The target was uS15y, a eukaryotic protein of the small ribosomal subunit. Its sequence: MGRMHSRGKGISASALPYKRSSPSWLKTTSQDVDESICKFAKKGLTPSQIGVILRDSHGIPQVKSVTGSKILRILKAHGLAPEIPEDLYHLIKKAVAIRKHLERNRKDKDSKFRLILVESRIHRLARYYKKTKKLPPVWKYESTTASTLVA

The binder was a helical minibinder of 88 residues. Its starting sequence: GEDDEEFDKAIEALFKALGLDKELSDESLEKLLKIARLIRKLLRSDDDDEEEEDAAVMMAADFREEFGEIFEKFMAAFQEYLREEDEQ

Folding the sequences together gives this model.
Amino acid sequence: MGRMHSRGKGISASALPYKRSSPSWLKTTSQDVDESICKFAKKGLTPSQIGVILRDSHGIPQVKSVTGSKILRILKAHGLAPEIPEDLYHLIKKAVAIRKHLERNRKDKDSKFRLILVESRIHRLARYYKKTKKLPPVWKYESTTASTLVA
Amino acid sequence: GEDDEEFDKAIEALFKALGLDKELSDESLEKLLKIARLIRKLLRSDDDDEEEEDAAVMMAADFREEFGEIFEKFMAAFQEYLREEDEQ
């Protein structure tokens, strides 16, 4: 039998295996992680971006190990899963890069103009995908959440 | 149709509505129309054509250097026109 938890009365001060995290601590952290995932998704972040943020900012190396589910599955359970087509994702990534540049170079009017073009393309493409049912009708591009974190 | 002739007429109407036909030479209005055409082409393209995007950025920069406030005024109205066109 694998693990037996029948603890002999012996010397319990011996080196026990390090199994910290056991279920109760993990359950509390799992709820916090689920809420964070949903909050980030409502801001328009992709599952990959959410995973990076959780790793870098919250010290969570693998969401599955804490929540038992992939980020995307958690988002689907809450109706927040963005199935973003690859071309739309590329445009959003480009817009985020330009916004990050503009935070440091507010007077760069060429980049500001370029951002207008890219964001207009994002809106057109998103509208097309909503019409063809490849995006949920509630999906929307939010520049504030797209520009703040990962890309 | 929704062809290029209707687009050009719409942009010329925007020029008049904003008073730009009295502020700019015919040559400058033609440059601005060319910028508008290029922007529309880029937005309707399926591909991310960086060479044409760079060209639009350069043409806009040249125009903005001489007529910066006018360019911003036009762009605000033009963005609204493009939004209305997309809602078809």

The site was a helical surface of the target where hydrophobic Phe113, Ile116 and Leu117 lay among many basic residues, including Lys94, Lys109, Arg114, Arg121, Arg124 and Arg127. The binder faced it with helices 2, 3 and 4 and the loop after helix 2. All structures and binding effects here were inferred by computation, not observed. Each mutant was made from the reference, meaning the best design up to that point, and compared with it. Mutations always name binder positions.

L43K replaced a helix 2 leucine that lay against target Ser120 and Arg121 and made a backbone hydrogen bond to Arg124. The computed result was weaker binding, and the starting design remained the reference. The lysine touched Ser120 and Arg124, but the pose shifted and binder Asp86 lost its salt bridge to Arg124. A positive charge was probably a poor substitute for a nonpolar side chain among these arginines.

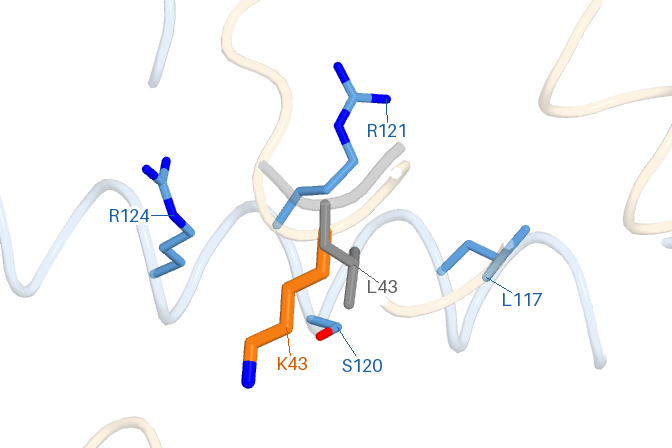
L43K beside target Leu117, Ser120, Arg121 and Arg124, with the old side chain gray, the new one orange and target residues blue. Only one of the repeated predictions is pictured each time, with dashes for its possible hydrogen bonds; the discussion ignores those that don't recur across predictions.

D47E lengthened a loop aspartate that had a backbone hydrogen bond with target Arg121. The change was predicted to be neutral for binding and was not kept. Glutamate retained both the charge and the bond, and a backbone contact presumably cared little about side-chain length.

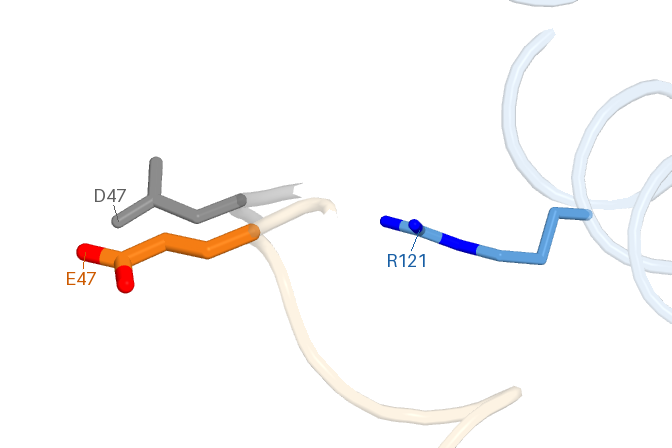
D47E with target Arg121.

D54E+F71R altered a helix 3 aspartate paired with target Arg114 and a helix 4 phenylalanine resting on target Phe113. With both mutations, recognition of the target was expected to continue about unaltered, and the reference stood. The binder, however, took a different pose, with Glu54 making no lasting contact and Arg71 near the like charge of target Arg124. The tie therefore said little about whether the original contacts were dispensable.

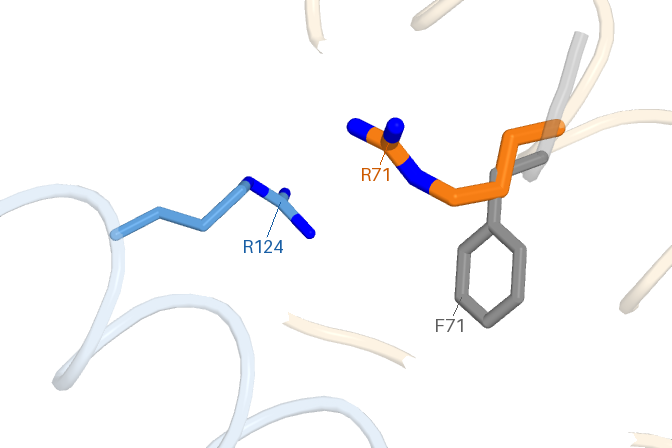
F71R near target Arg124, with the old binder overlaid on the new pose.

A55E put an acid in place of a helix 3 alanine that had no steady contact with the target. No real effect on binding was predicted, and it was set aside. Glu55 did not engage the target either, so the added charge apparently had no partner within reach.

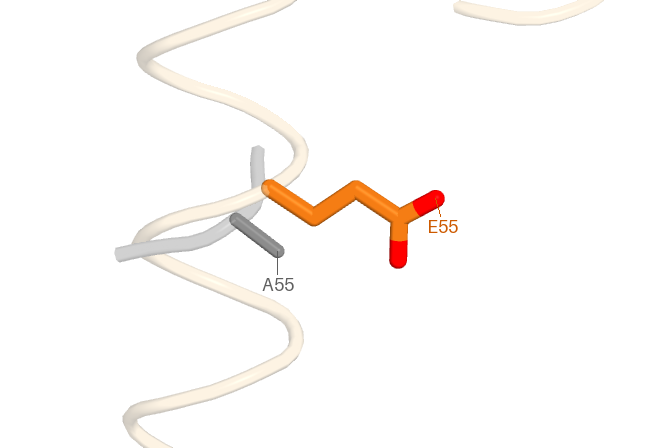
A55E, with no target residue near enough to draw.

A56W enlarged the next alanine, which only grazed target Phe113. Taken on its own, it appeared in the prediction to disfavor binding strongly, and it was dropped. The mutant could not be placed on the target with confidence. Tryptophan may have been too bulky for the space beside Phe113, though there was no reliable structure to confirm that.

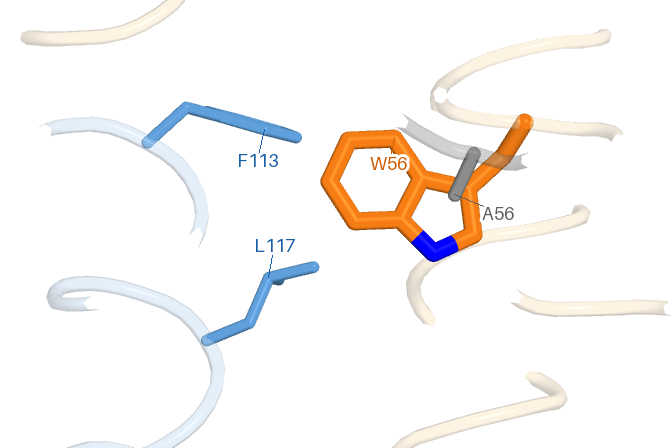
A56W with target Phe113 and Leu117.

A61R replaced a helix 3 alanine at the very edge of contact with target Asp110. The mutation left predicted affinity about the same and was not adopted. Arg61 formed a salt bridge with Asp110, while binder Asp48 lost its bridge to target Lys94. The gain and the loss may have offset each other.

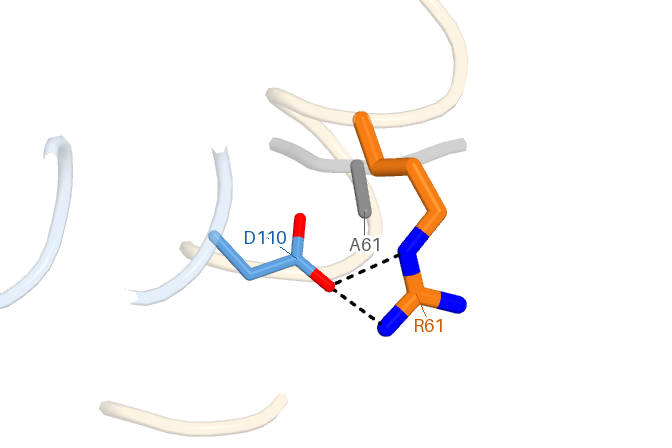
A61R with target Asp110.

A61G instead removed the methyl group of that alanine next to target Asp110. Computed binding was again essentially unaltered, and alanine stayed. Glycine brushed Asp110 just as lightly. With both a long side chain and none tolerated, position 61 seemed to contribute little.

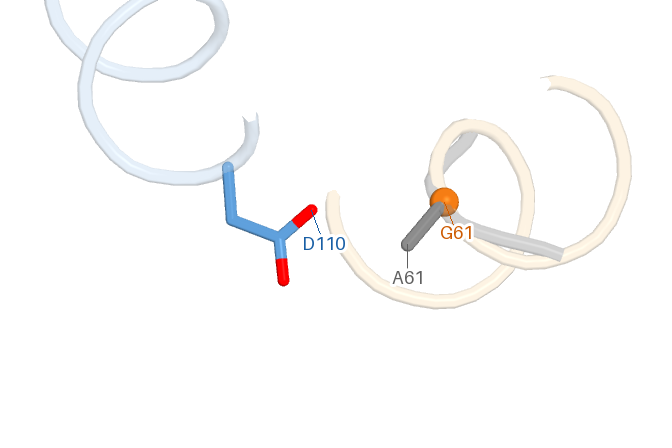
A61G with target Asp110.

L42Y exchanged a helix 2 leucine that scarcely reached target Leu117 and Arg121. The change was predicted to help binding, and this mutant became the reference. Tyr42 packed against both residues and gained a backbone hydrogen bond with Arg121. The larger ring likely filled space that leucine had left open, offering a flat face to Leu117 and the nonpolar stem of the arginine.

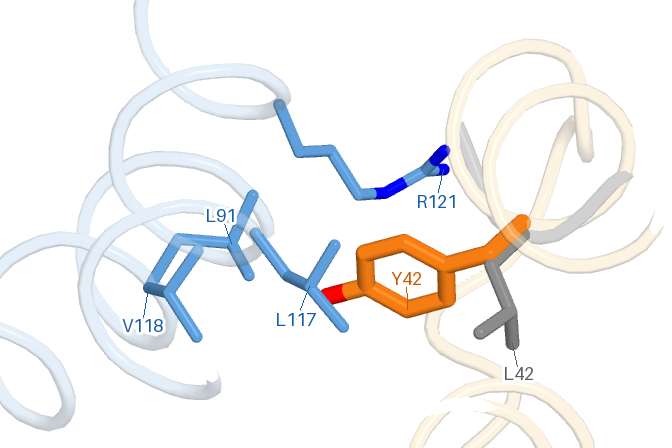
L42Y among target Leu91, Leu117, Val118 and Arg121.

V57E charged a helix 3 valine that sat against target Asp110, Phe113 and Arg114. Recognition was expected to stay much as it was, and the mutation was not kept. Glu57 preserved that packing and added a salt bridge to Arg114, but also came close to acidic Asp110. Binder Ala56 gained contact with Phe113, and binder Glu53 stopped packing on Arg114. Attraction and repulsion plausibly cancelled.

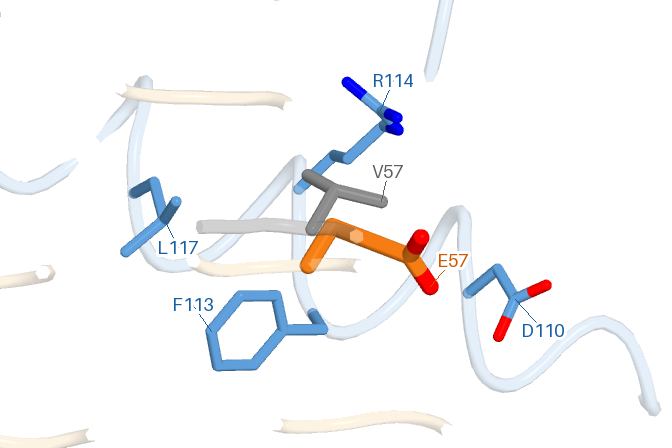
V57E with target Asp110, Phe113, Arg114 and Leu117.

D48E extended a loop aspartate that, in this reference, only skimmed target Leu91, Lys94 and Arg121. The predicted effect on binding was negligible, so the reference held. Glu48 packed on Leu91 and Arg121 and formed a salt bridge with Lys94, and binder Asp46 gained a backbone hydrogen bond to Arg121. These added contacts did not explain the lack of improvement.

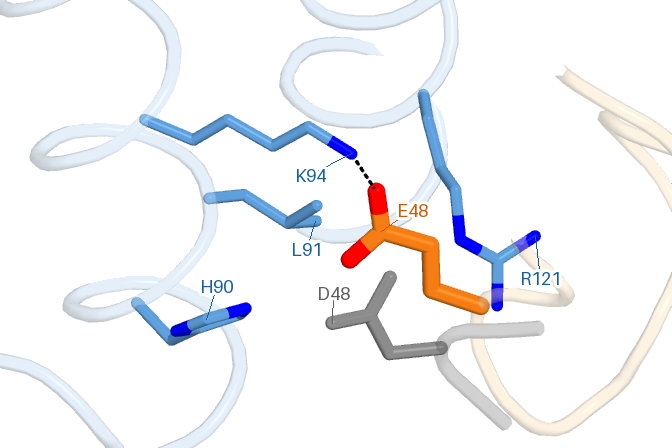
D48E with target His90, Leu91, Lys94 and Arg121.

Y42R+R64E replaced the tyrosine on target Leu117 and Arg121, along with a helix 3 arginine that touched target Lys109 and paired with Asp110. Taken together, the mutations appeared binding-neutral in the prediction and were not carried forward. The binder docked differently: Arg42 lay on target Ile116 near the positive Lys112, while Glu64 paired with target Arg121 and Arg124. This was another interface, and so no evidence that arginine could do the tyrosine's job.

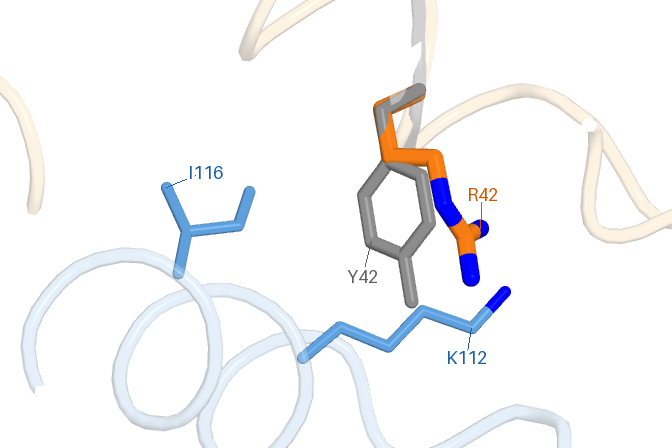
Y42R near target Lys112 and Ile116, with the old binder overlaid on the new pose.

Y42Q changed only that tyrosine, with its packing on target Leu117 and Arg121 and its backbone bond to the latter. The mutation severely compromised predicted affinity, and tyrosine was retained. Gln42 hardly reached either residue, and a new contact between binder Leu43 and Leu117 did not compensate. In this pose, the position seemed to need a broad, largely nonpolar side chain.

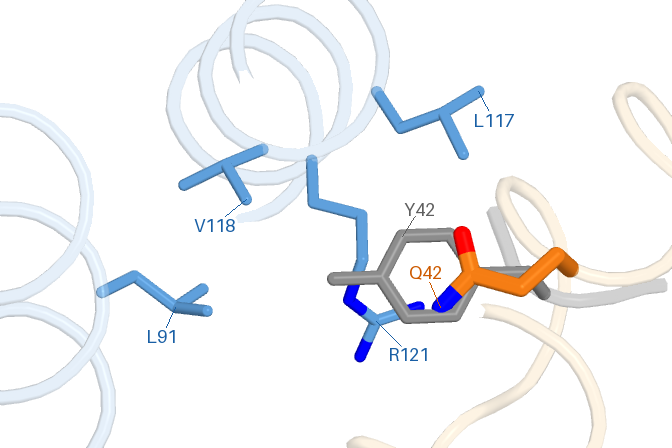
Y42Q among target Leu91, Leu117, Val118 and Arg121.

D46P substituted a loop aspartate that was in only faint contact with target Arg121. The computation gave tighter binding, and D46P joined L42Y in the reference. Pro46 touched Arg121 just as faintly, so the contacts did not account for the gain. Proline restricts the backbone and may have held the loop in a suitable shape.

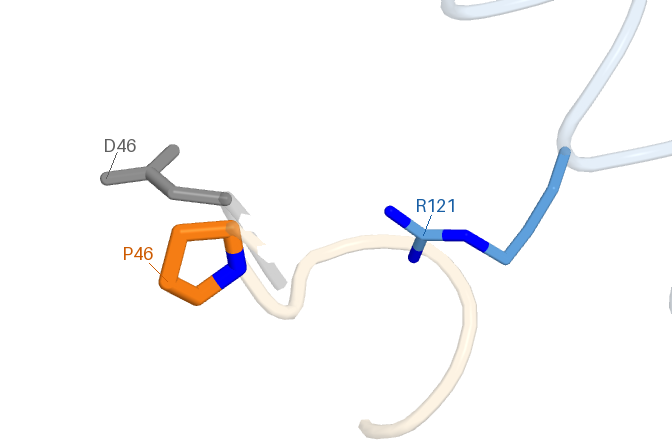
D46P with target Arg121.

A60M enlarged a helix 3 alanine that packed on target Phe113. The change was predicted to hurt binding and was discarded. Met60 reached both Phe113 and Leu117, and binder Asp48 gained packing on Arg121. However, binder Ile39 and Met75 lost Phe113, and binder Arg64 moved against it and near the like charge of target Lys109. Methionine probably crowded an already filled space and displaced its neighbors.

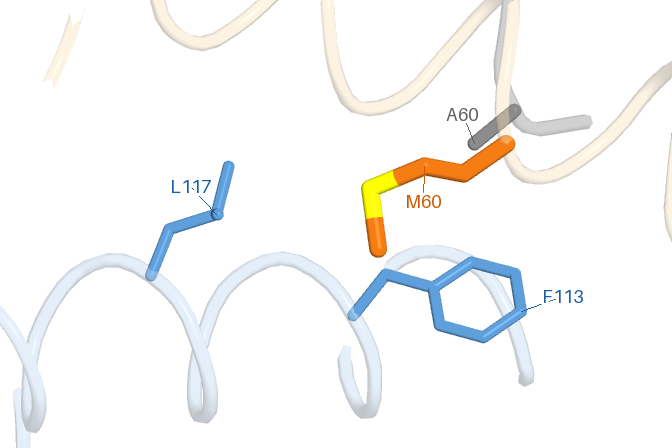
A60M with target Phe113 and Leu117.

R44M removed a helix 2 arginine that sat close to another positive charge, target Arg124. Recognition was expected to continue largely unchanged, and the arginine stayed. Met44 made only glancing contact with Arg124. The repulsion had perhaps been weak, as it can be between flexible side chains exposed to water.

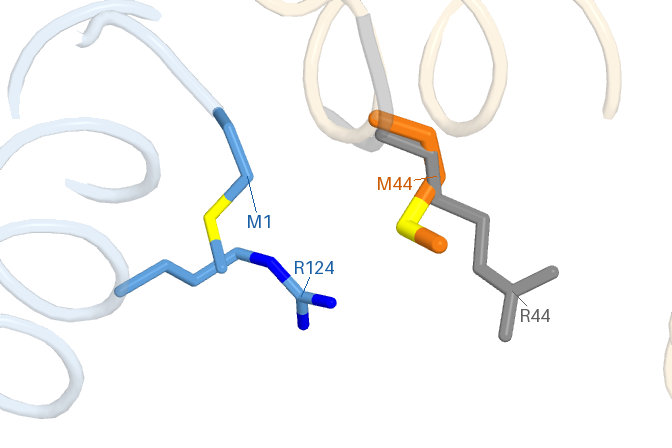
R44M with target Met1 and Arg124.

I39A+D48Y trimmed a helix 2 isoleucine lying on target Phe113 and Leu117, and replaced the loop aspartate, which by then packed on target Leu91 and paired with Lys94. The prediction was favorable for binding, and both mutations entered the reference. Ala39 kept only Leu117, while Tyr48 lay on Leu91 and hydrogen-bonded to Lys94. Binder Ile35 picked up Phe113, Glu50 paired with Lys94 and Glu72 reached Lys109. In exchange, binder Leu43 lost its backbone bonds to Arg121 and Arg124, and Val57 left Asp110. The interface may have settled into a better fit, but neither mutation was tried alone, so neither could be credited.

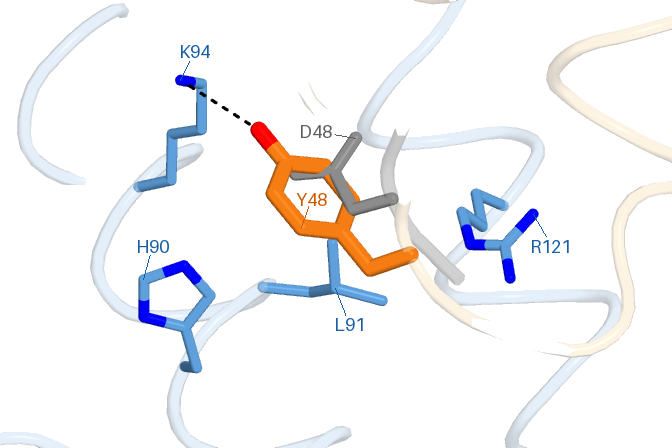
D48Y with target His90, Leu91, Lys94 and Arg121.

V57L enlarged the helix 3 valine, which now packed only on target Arg114. On its own, it was modelled as disfavoring binding, and valine remained. Leu57 added contact with target Phe113, but binder Glu50 lost its salt bridge to Lys94. Since the longer glutamate had been tolerated in an earlier reference, the trouble may have been leucine's branched bulk, with no charge pairing to repay it.

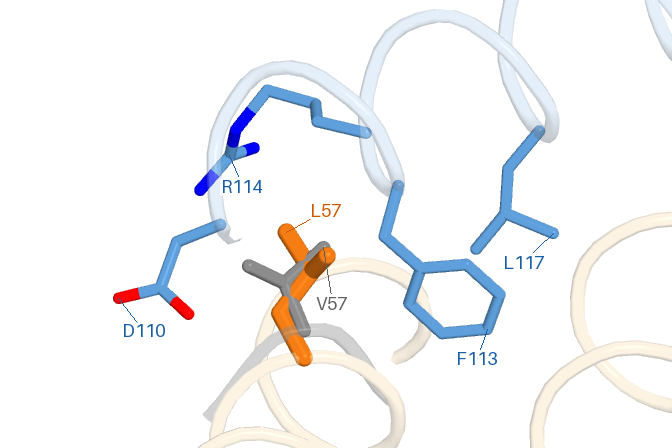
V57L with target Asp110, Phe113, Arg114 and Leu117.

L43E+A61R replaced the leucine lying across target Ser120, Arg121 and Arg124, and the alanine bordering target Asp110. The pair compromised predicted affinity and was not kept. Glu43 hydrogen-bonded to Ser120, made a backbone bond with Arg121 and still touched Arg124, while Arg61 paired with Asp110. However, binder Ala39 lost Leu117, Phe78 lost Phe113 and Glu50 lost Lys94, and binder Arg44 pressed against the like-charged Arg124. Because A61R had been neutral earlier and L43K unfavorable, losing the leucine was the likelier cause, though this mutant did not isolate it.

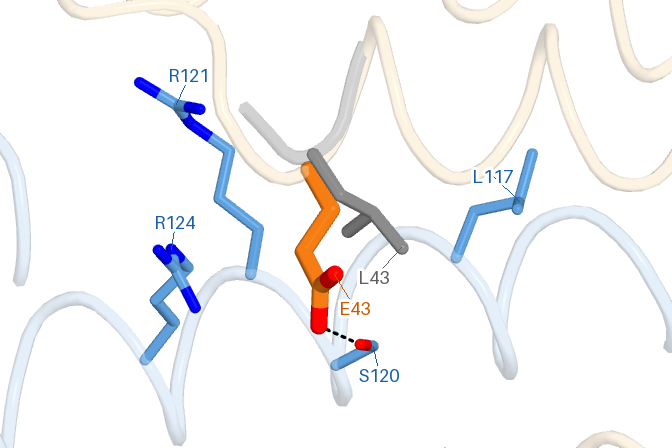
L43E with target Leu117, Ser120, Arg121 and Arg124.

L82P put proline into helix 4, where leucine had rested on target Ser120. Computed binding was far weaker, and the reference was unchanged. Pro82 made no stable contact. Binder Val57 regained Asp110, but Phe78 lost Phe113, Ala39 lost Leu117 and Asp86 lost its hydrogen bond to Ser120. Proline cannot donate the backbone hydrogen bond a helix needs, so it probably distorted helix 4 as well as removing the leucine's packing.

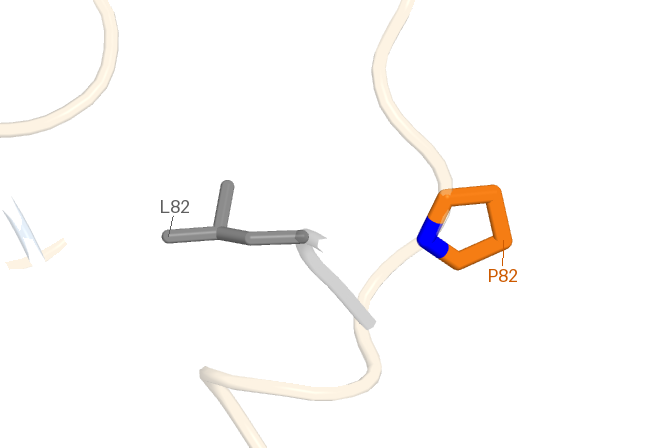
L82P, with the old binder overlaid on the new pose and no target residue near enough to draw.

The best design overall carried I39A+L42Y+D46P+D48Y. It was predicted to bind far better than the starting design, with a confidently modelled interface. Its sequence: GEDDEEFDKAIEALFKALGLDKELSDESLEKLLKIARLARKYLRSPDYDEEEEDAAVMMAADFREEFGEIFEKFMAAFQEYLREEDEQ

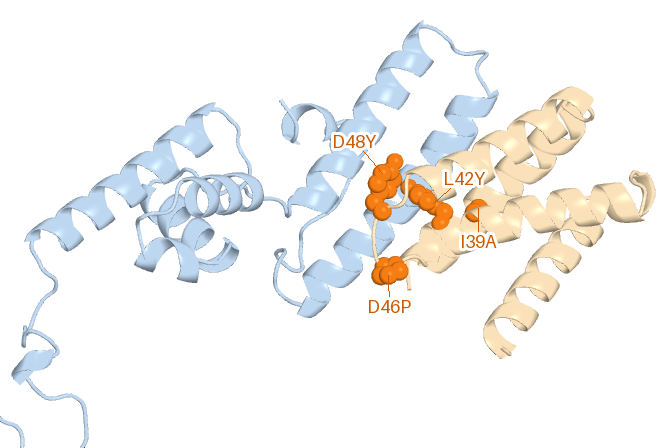
The final complex, with the target pale blue, the binder pale orange and the side chains changed from the start as orange spheres.

The predictions favored a close-fitting nonpolar center with mostly acidic surroundings. Binder Ile35, Ala60, Phe71, Met75 and Phe78 enclosed target Phe113, while Ala39 and Tyr42 covered target Leu117. The clearest preferences were for an aromatic ring at binder position 42, against target Leu117 and Arg121, and for leucine at 43, beside target Ser120. In the binder's loop, proline was favored at 46, and tyrosine at 48 in company with alanine at 39.

Around that center, binder Glu50, Glu53 and Asp54 met target Lys94 and Arg114, binder Glu85 and Asp86 met target Arg124 and Arg127, and binder Arg64 paired with target Asp110. Further salt bridges brought no predicted gain. What the predictions disfavored was extra hydrophobic bulk at binder positions 56, 57 and 60 near target Phe113, glutamine at 42, lysine and probably glutamate at 43, and proline in place of Leu82 within helix 4.